Q: A tryptophan sits on a helix of the target, an ANTAR domain-containing protein from Kineococcus, with two methionines close by. What does a nanobody need to fit this site?

The target sequence is: MLAVDGAVVSVAGRDAWRLPVGASDDAAAAAERWRFTVGQGPGGGDGAAEPLVVDADGLRTRWPALHDQLRRHTPFRSTVTLPLRLLLPGGATGPGVLDLHLHRERPLAPPGPGAAPLDLGPARRVAALVGAGLDATGAGATGAGAGEGHGEPDWMDAPTARARQRVWMVISMAQQVLAVERADALALLRATAYVQDRTLEDLAEDVVAGRTPLGSLRG

The starting nanobody is: EVQLVESGGGLVQPGGSLRLSCAASGFTISGIYNGWFRQAPGQEREFVALISSSGGSIDYSDSARGRFTISRDNAKNTVYLQMNSLKPEDTGVYFCAAIEFTYLNPFGPPFYWGQGTQVTVSS

Computed backbone of the complex, before any changes:
Amino acid sequence: MLAVDGAVVSVAGRDAWRLPVGASDDAAAAAERWRFTVGQGPGGGDGAAEPLVVDADGLRTRWPALHDQLRRHTPFRSTVTLPLRLLLPGGATGPGVLDLHLHRERPLAPPGPGAAPLDLGPARRVAALVGAGLDATGAGATGAGAGEGHGEPDWMDAPTARARQRVWMVISMAQQVLAVERADALALLRATAYVQDRTLEDLAEDVVAGRTPLGSLRG
Amino acid sequence: EVQLVESGGGLVQPGGSLRLSCAASGFTISGIYNGWFRQAPGQEREFVALISSSGGSIDYSDSARGRFTISRDNAKNTVYLQMNSLKPEDTGVYFCAAIEFTYLNPFGPPFYWGQGTQVTVSS
């Protein structure tokens, strides 16, 4: 069984848009935040149905900014990205992405008979925390709690989802304050985050707190 | 025809209280996030408070924390901001916002603004 050291479950959209709804631990959450901050990473959002396995050399070659931030800020060195079907509020299923993170530089054993299968324990723990069913990947569903009497799914309030929602709020605030399109607002926020060596989530926290004025994004 | 209409603004003395209301029409606030923002004369619009669709996640700016309380009544399709211990620096136009964090929207969350209600804190 191939050890998987971290996992992130996200709701997926077109053009690599993602909303992370759960992470197995702080390191996995950081990896997702850096992926979003640099705007790079596996699973570019065109609905690929097959797992994407990327070793350390693949990350360095194809996504050098992500590779650099993962090495500097996380213990992860390789990834496996899997398509996922999520059970959403109201009982509908929707597209999702499962990011698996490994400390080892090569996520699979050398080619040959007997290659170890992936340990999905971390992914199952994340799914359980958010009440999401895992479909299409063969993992068990844990969505039994969704739709209980109150109608609101617990995963919308998960810390990882809340952190990303604050970034989307700040992007929308920047659109209004600076009178720019969403893509330009995001680019300005990413440039600011780059200069400050911070994630977009950390920057958004300062904006929400009132510590960072949005007008400074033009500076 | 989505509309957000703020009310409850006015003139109040320092240390006083006001309760702002934001009535939504053309959509339901159930399932979306709602926020309050403010803009003082000559200043940029700034965040005040945000409440999740369930009410389980609430964020405040540093200046609001401890003095303001955001709440929602999904049955009345209304969001509230209770403002206590008001200070002259709280003066400004207060805007209600709805942020539809739609996970299936390929263009990201839409953001809707109200027209604003004036709050003036002065002797």

A: Its framework covers the methionines while CDR3 reaches the tryptophan. All structures and outcomes here are computed predictions, not laboratory measurements. Numbering is sequential along each chain, with no antibody scheme.

Q: Does changing L to I at position 50 and F to W at position 111 hurt the nanobody's binding?

A: No, predicted binding is essentially unchanged. Position 50 in CDR2 still touches target M169, and position 111 in CDR3 still meets target M169 and S172. The start remains the running best.

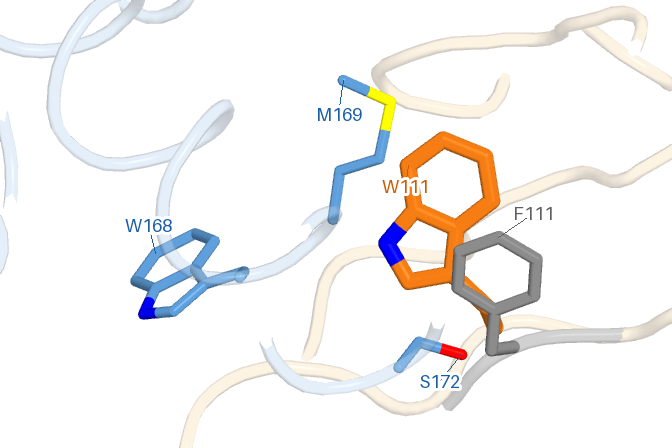
F to W at position 111 is shown with the old side chain gray, the new one orange, and target W168, M169 and S172 blue. Here and below, any dashes link polar atoms that lie close in one sampled model; the description keeps to bonds found in a majority of the models.

Q: Does F to L at position 107 make a stronger or weaker binder?

A: Neither, it is predicted to be on par, and is not kept. This CDR3 residue retains its backbone hydrogen bond to target R182 and adds packing against R182 and A183.

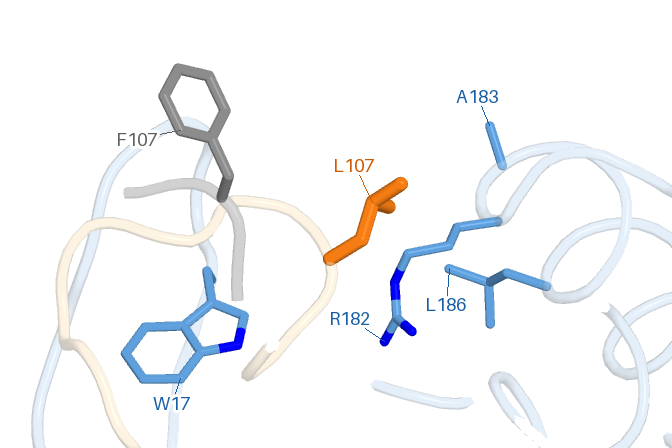
F to L at position 107 is shown by target W17, R182 and A183, with the old binder laid onto the new pose.

Q: Is binding predicted to strengthen with F to T at position 101 and P to E at position 106?

A: No, it appears weaker, so both CDR3 changes are dropped. Binder F101 rests against target Q165 and W168, whereas threonine meets M156 instead. Position 106 only grazes the target either way. Losing the ring may matter, but this step cannot separate the changes.

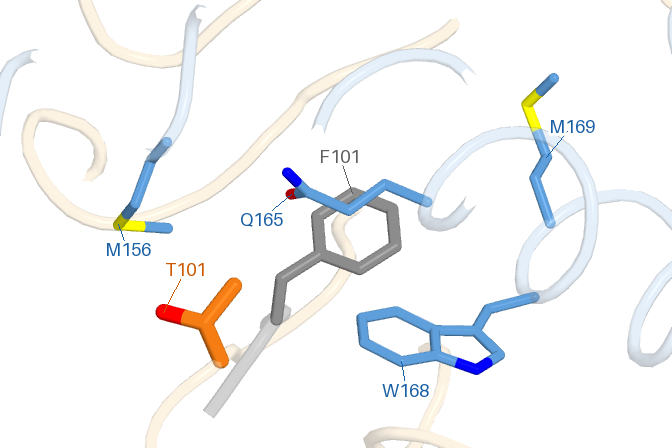
F to T at position 101 is shown by target M156, Q165 and W168.

Q: Imagine Y to R at position 33 with F to R at position 101. How would affinity compare?

A: Predicted affinity is comparable, and the start stays. In CDR1, R33 retains contact with target Q165 and trades a hydrogen bond to the M156 backbone for a salt bridge with E152. Binder R101 gives up the ring's packing but bonds to the backbone of target H150. The new polar contacts may offset the losses.

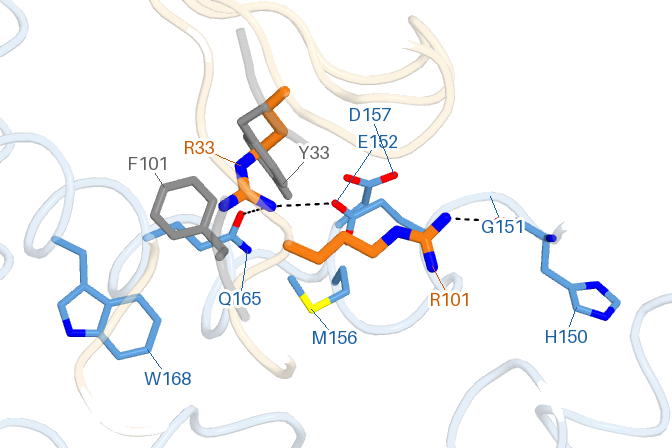
Y to R at position 33 and F to R at position 101 are shown by target H150, E152, Q165 and W168.

Q: Do I to L at position 99 and G to Y at position 108 hurt binding?

A: No, they are predicted to help, and both enter the running best. In CDR3, L99 reaches target M169, where isoleucine has no steady contact. Binder Y108 lies against target R182, which glycine only brushes. Either could contribute by covering more surface.

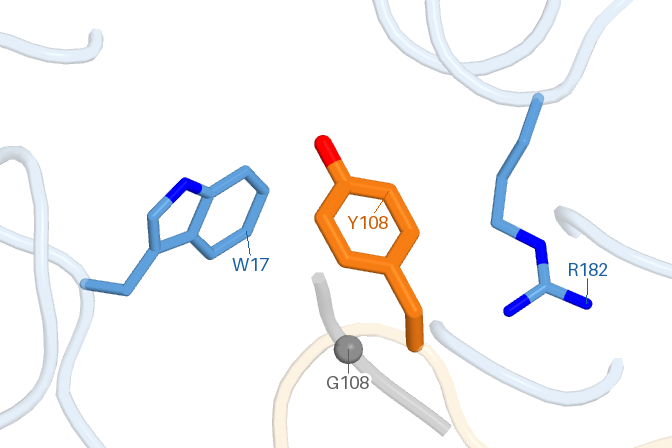
G to Y at position 108 is shown by target W17 and R182.

Q: Is the binder stronger or weaker with S to A at position 52?

A: Neither, the prediction is about level, so serine stays. In the running best it only skims target D157, and alanine has no lasting contact, so there seems little to lose.

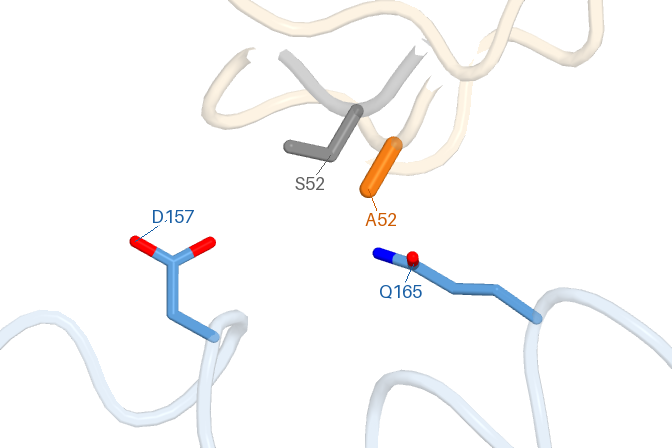
S to A at position 52 is shown by target D157 and Q165.

Q: Is Y to R at position 103 predicted to tighten binding?

A: No, it appears to weaken it, and tyrosine stays. In CDR3, Y103 nestles against target L88 and W155. Arginine instead touches target M156 and forms a salt bridge with D154, which apparently cannot replace the ring's fit against those hydrophobic residues.

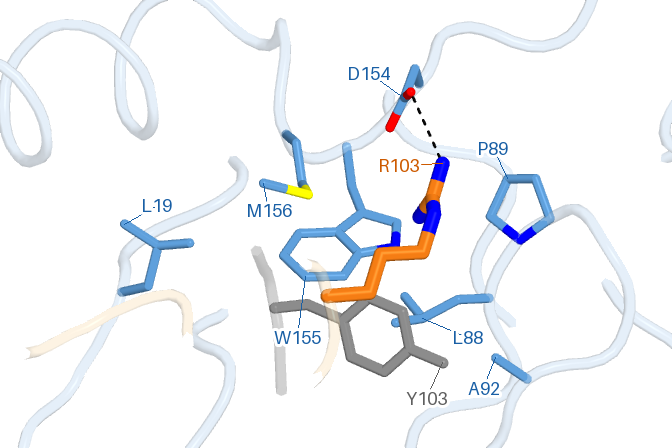
Y to R at position 103 is shown by target L88, D154, W155 and M156.

Q: Suppose the only changes are S to K at position 30 and T to E at position 102. How would affinity compare?

A: Predicted affinity is lower, so neither is kept. Position 30 has no steady contact before or after, and position 102 loses its faint touch on target E152 and M156. Binder F47 also leaves target M173, but the contacts offer no clear cause.

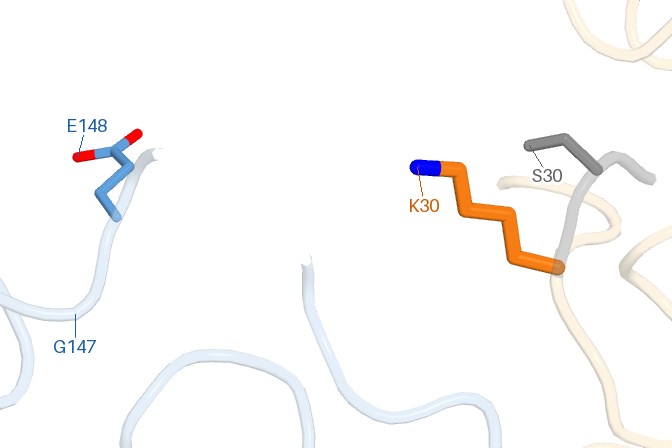
S to K at position 30 is shown by target G147 and E148.

Q: Does F to Q at position 111 hurt binding?

A: No, it improves predicted binding and joins the running best. Phenylalanine sits against target M169 and S172, while glutamine stays against S172 and hydrogen bonds to both S172 and Q175. An amide probably suits these polar helix residues better than a ring does. Binder Y33, R45 and F47 also gain packing against target M169, M173 and V170, respectively.

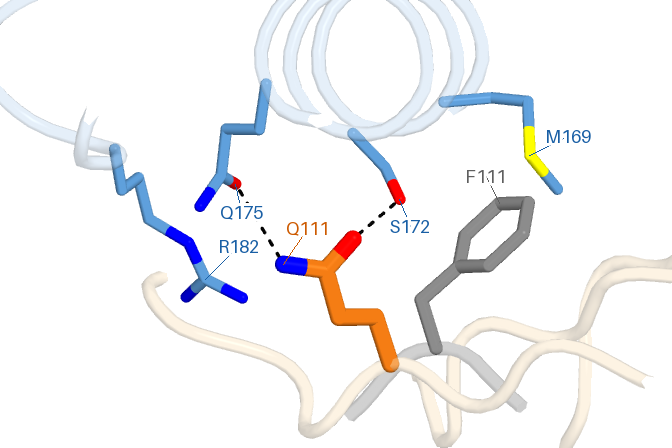
F to Q at position 111 is shown by target M169, S172 and Q175.

Q: Does Y to I at position 103 give a stronger or weaker binder?

A: Weaker in the prediction, so it is dropped. Isoleucine still reaches target L88 and W155 but exchanges V11 for P89, and binder Y108 loses its packing against target W168. Hydrophobicity alone seems insufficient here, and tyrosine's size or flat shape may matter.

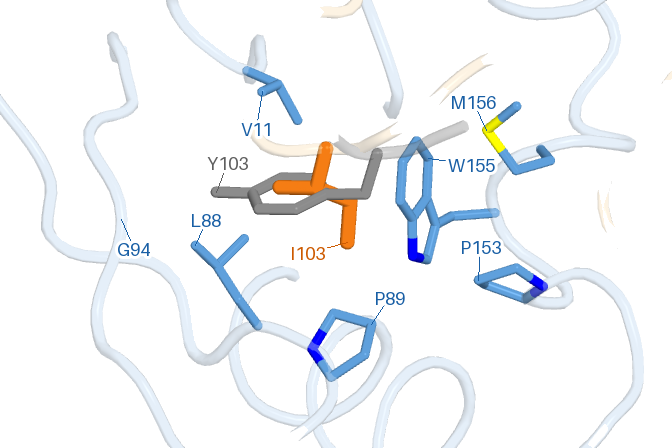
Y to I at position 103 is shown by target V11, L88, P89 and W155.

Q: Is Y to G at position 108 predicted to strengthen binding?

A: No, predicted binding is far weaker, and tyrosine stays. In the running best it spans target W17, W168 and R182. Glycine hardly reaches R182, and the binder shifts its pose. Because L99 remains, this step isolates Y108, whose ring probably anchors the loop.

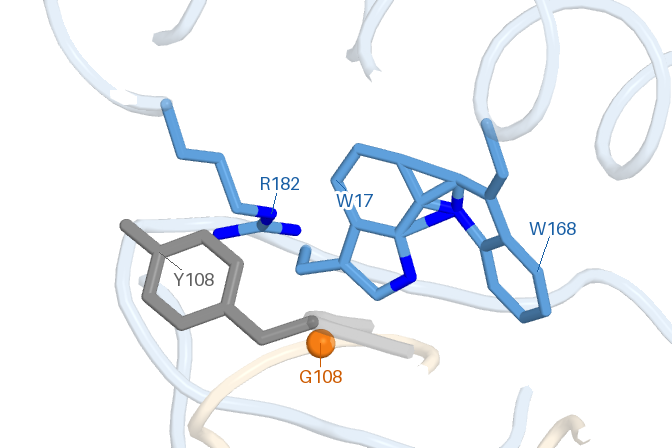
Y to G at position 108 is shown by target W17, W168 and R182.

Q: Picture Y to N at position 33 with F to L at position 101. How would affinity compare?

A: It is expected to be lower, so both rings stay. Binder Y33 lies along target Q165, R166 and M169, while asparagine offers only a hydrogen bond to Q165. Binder L101 keeps target Q165 and W168 but loses M156. Either smaller side chain could be responsible.

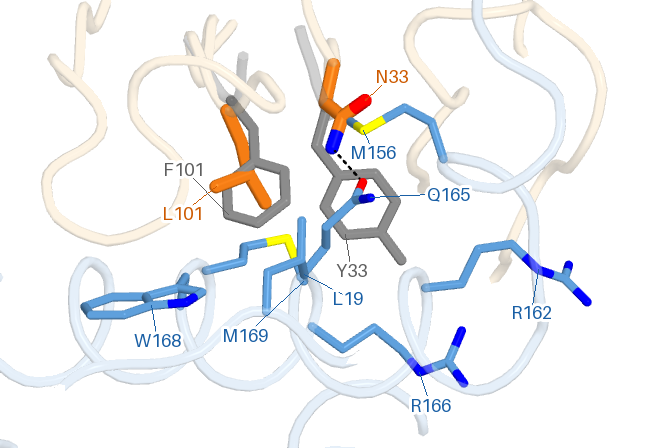
Y to N at position 33 and F to L at position 101 are shown by target M156, Q165, W168 and M169.

Q: Does F to N at position 101 alone hurt binding?

A: Yes, predicted binding suffers, and the change is dropped. Asparagine keeps target M156 but loses Q165 and W168, and binder Y108 also comes away from that tryptophan. A small polar group probably cannot fill the ring's space.

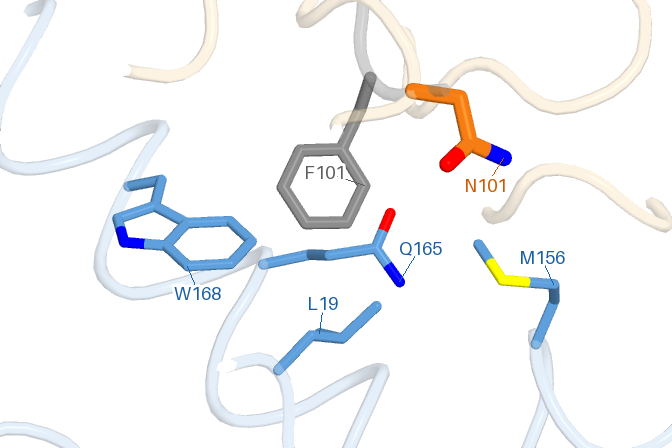
F to N at position 101 is shown by target M156, Q165 and W168.

Q: With F to Y at position 107 and Q to M at position 111, is the binder stronger or weaker?

A: It is modelled as weaker, so neither carries forward. Binder F107 now covers target V11, A12, G13, W17 and R18, whereas tyrosine meets only R14. Binder M111 touches target M169 and S172 but lacks glutamine's hydrogen bonds. Either loss could explain the result.

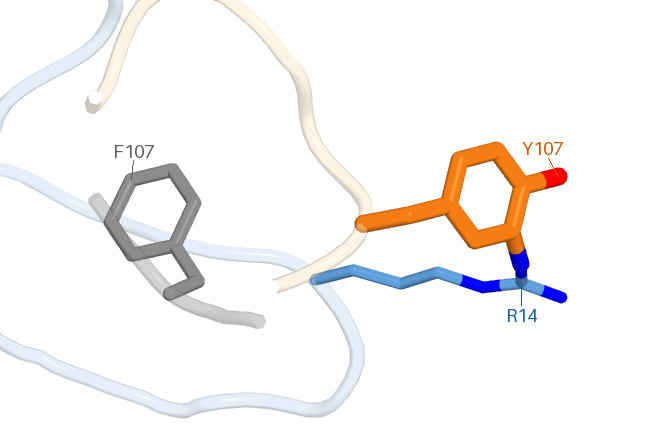
F to Y at position 107 is shown by target R14, with the old binder laid onto the new pose.

Q: Is P to F at position 106 predicted to make binding stronger?

A: Yes, it appears stronger, and this becomes the running best. Proline touches only target L19. Phenylalanine spreads across target V11, G13, W17, R18 and L19, and its backbone hydrogen bonds to W168. The ring probably buries more of these strands, and replacing proline also frees a backbone NH.

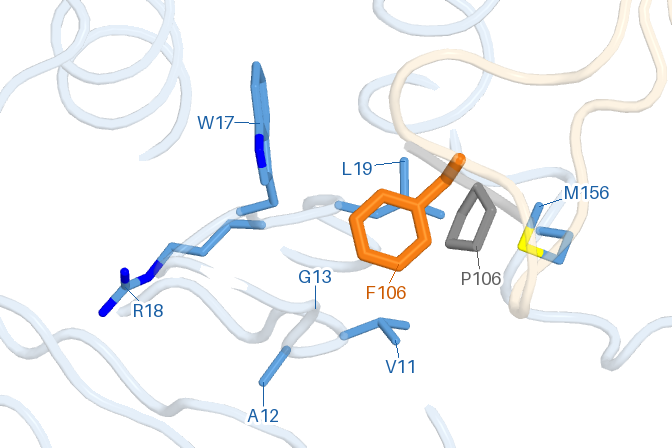
P to F at position 106 is shown by target V11, G13, W17, R18 and L19.

Q: Imagine changing only S to T at position 54. How would affinity compare?

A: Computed affinity is roughly unchanged, and serine stays. Its hydrogen bond to target D157 fades to a glancing contact with threonine, suggesting that this CDR2 bond contributes little.

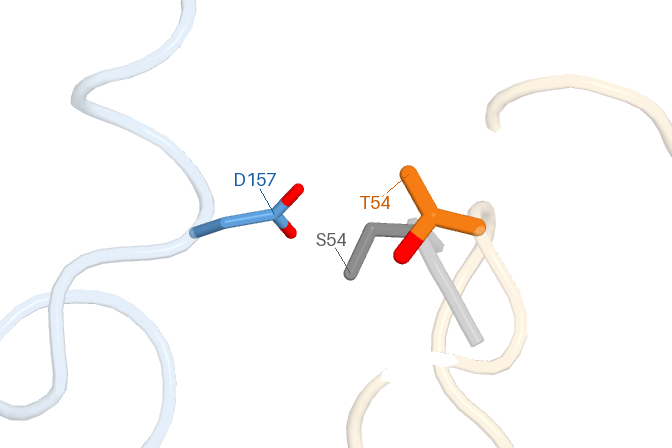
S to T at position 54 is shown by target D157.

Q: Does F to D at position 107 hurt binding?

A: No, predicted binding is about the same, so the running best stands. With F106 present, binder F107 leans on target R14, W17 and W168. Aspartate keeps the first two, adding a salt bridge to R14 and a hydrogen bond to its backbone. These may compensate as binder positions 107 and 108 both lose target W168.

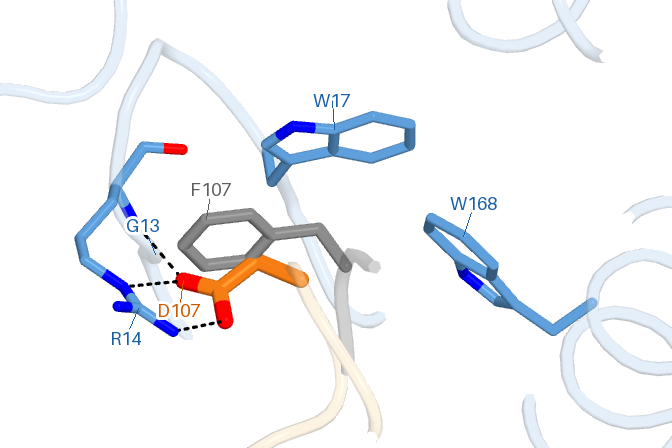
F to D at position 107 is shown by target R14, W17 and W168.

Q: Which design ranks best overall?

A: The one combining I to L at position 99, P to F at position 106, G to Y at position 108 and F to Q at position 111. It is predicted to bind far better than the start, with a confidently modelled interface.

Its sequence is: EVQLVESGGGLVQPGGSLRLSCAASGFTISGIYNGWFRQAPGQEREFVALISSSGGSIDYSDSARGRFTISRDNAKNTVYLQMNSLKPEDTGVYFCAALEFTYLNFFYPPQYWGQGTQVTVSS

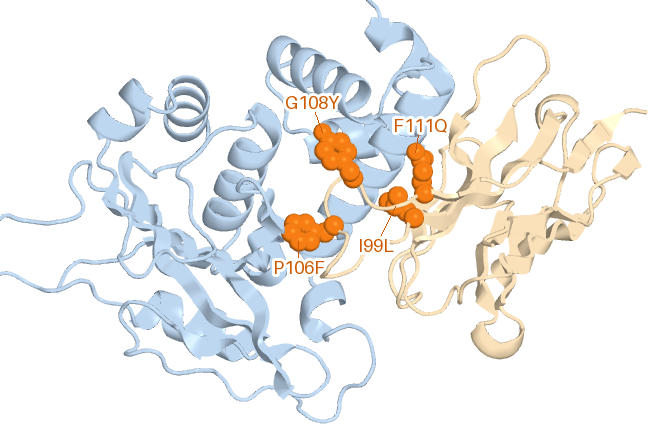
The whole final complex is shown with the target pale blue, the binder pale orange, and side chains that differ from the start as orange spheres.

Q: What does this target want from a binder?

A: The predictions favor an aromatic CDR3 gathered around target W168. Binder Y108 spans that tryptophan and target W17 and R182, binder F101 meets it beside target Q165, and binder F106 covers the strands. They also favor Y103 against target L88 and W155, and an amide at position 111 for target S172 and Q175. Binder L99 adds packing, though its own effect is never isolated.

In the framework, F37 and F47 cover target M169 and M173, while binder D59 and D62 pair with target R166 and R211. No step tests these positions.

Positions 52 and 54 tolerate small substitutions, and position 107 accepts leucine or aspartate in the designs where they are tried. The predictions argue against arginine or isoleucine at 103, a small polar residue at 101 and, most of all, removing the side chain at 108.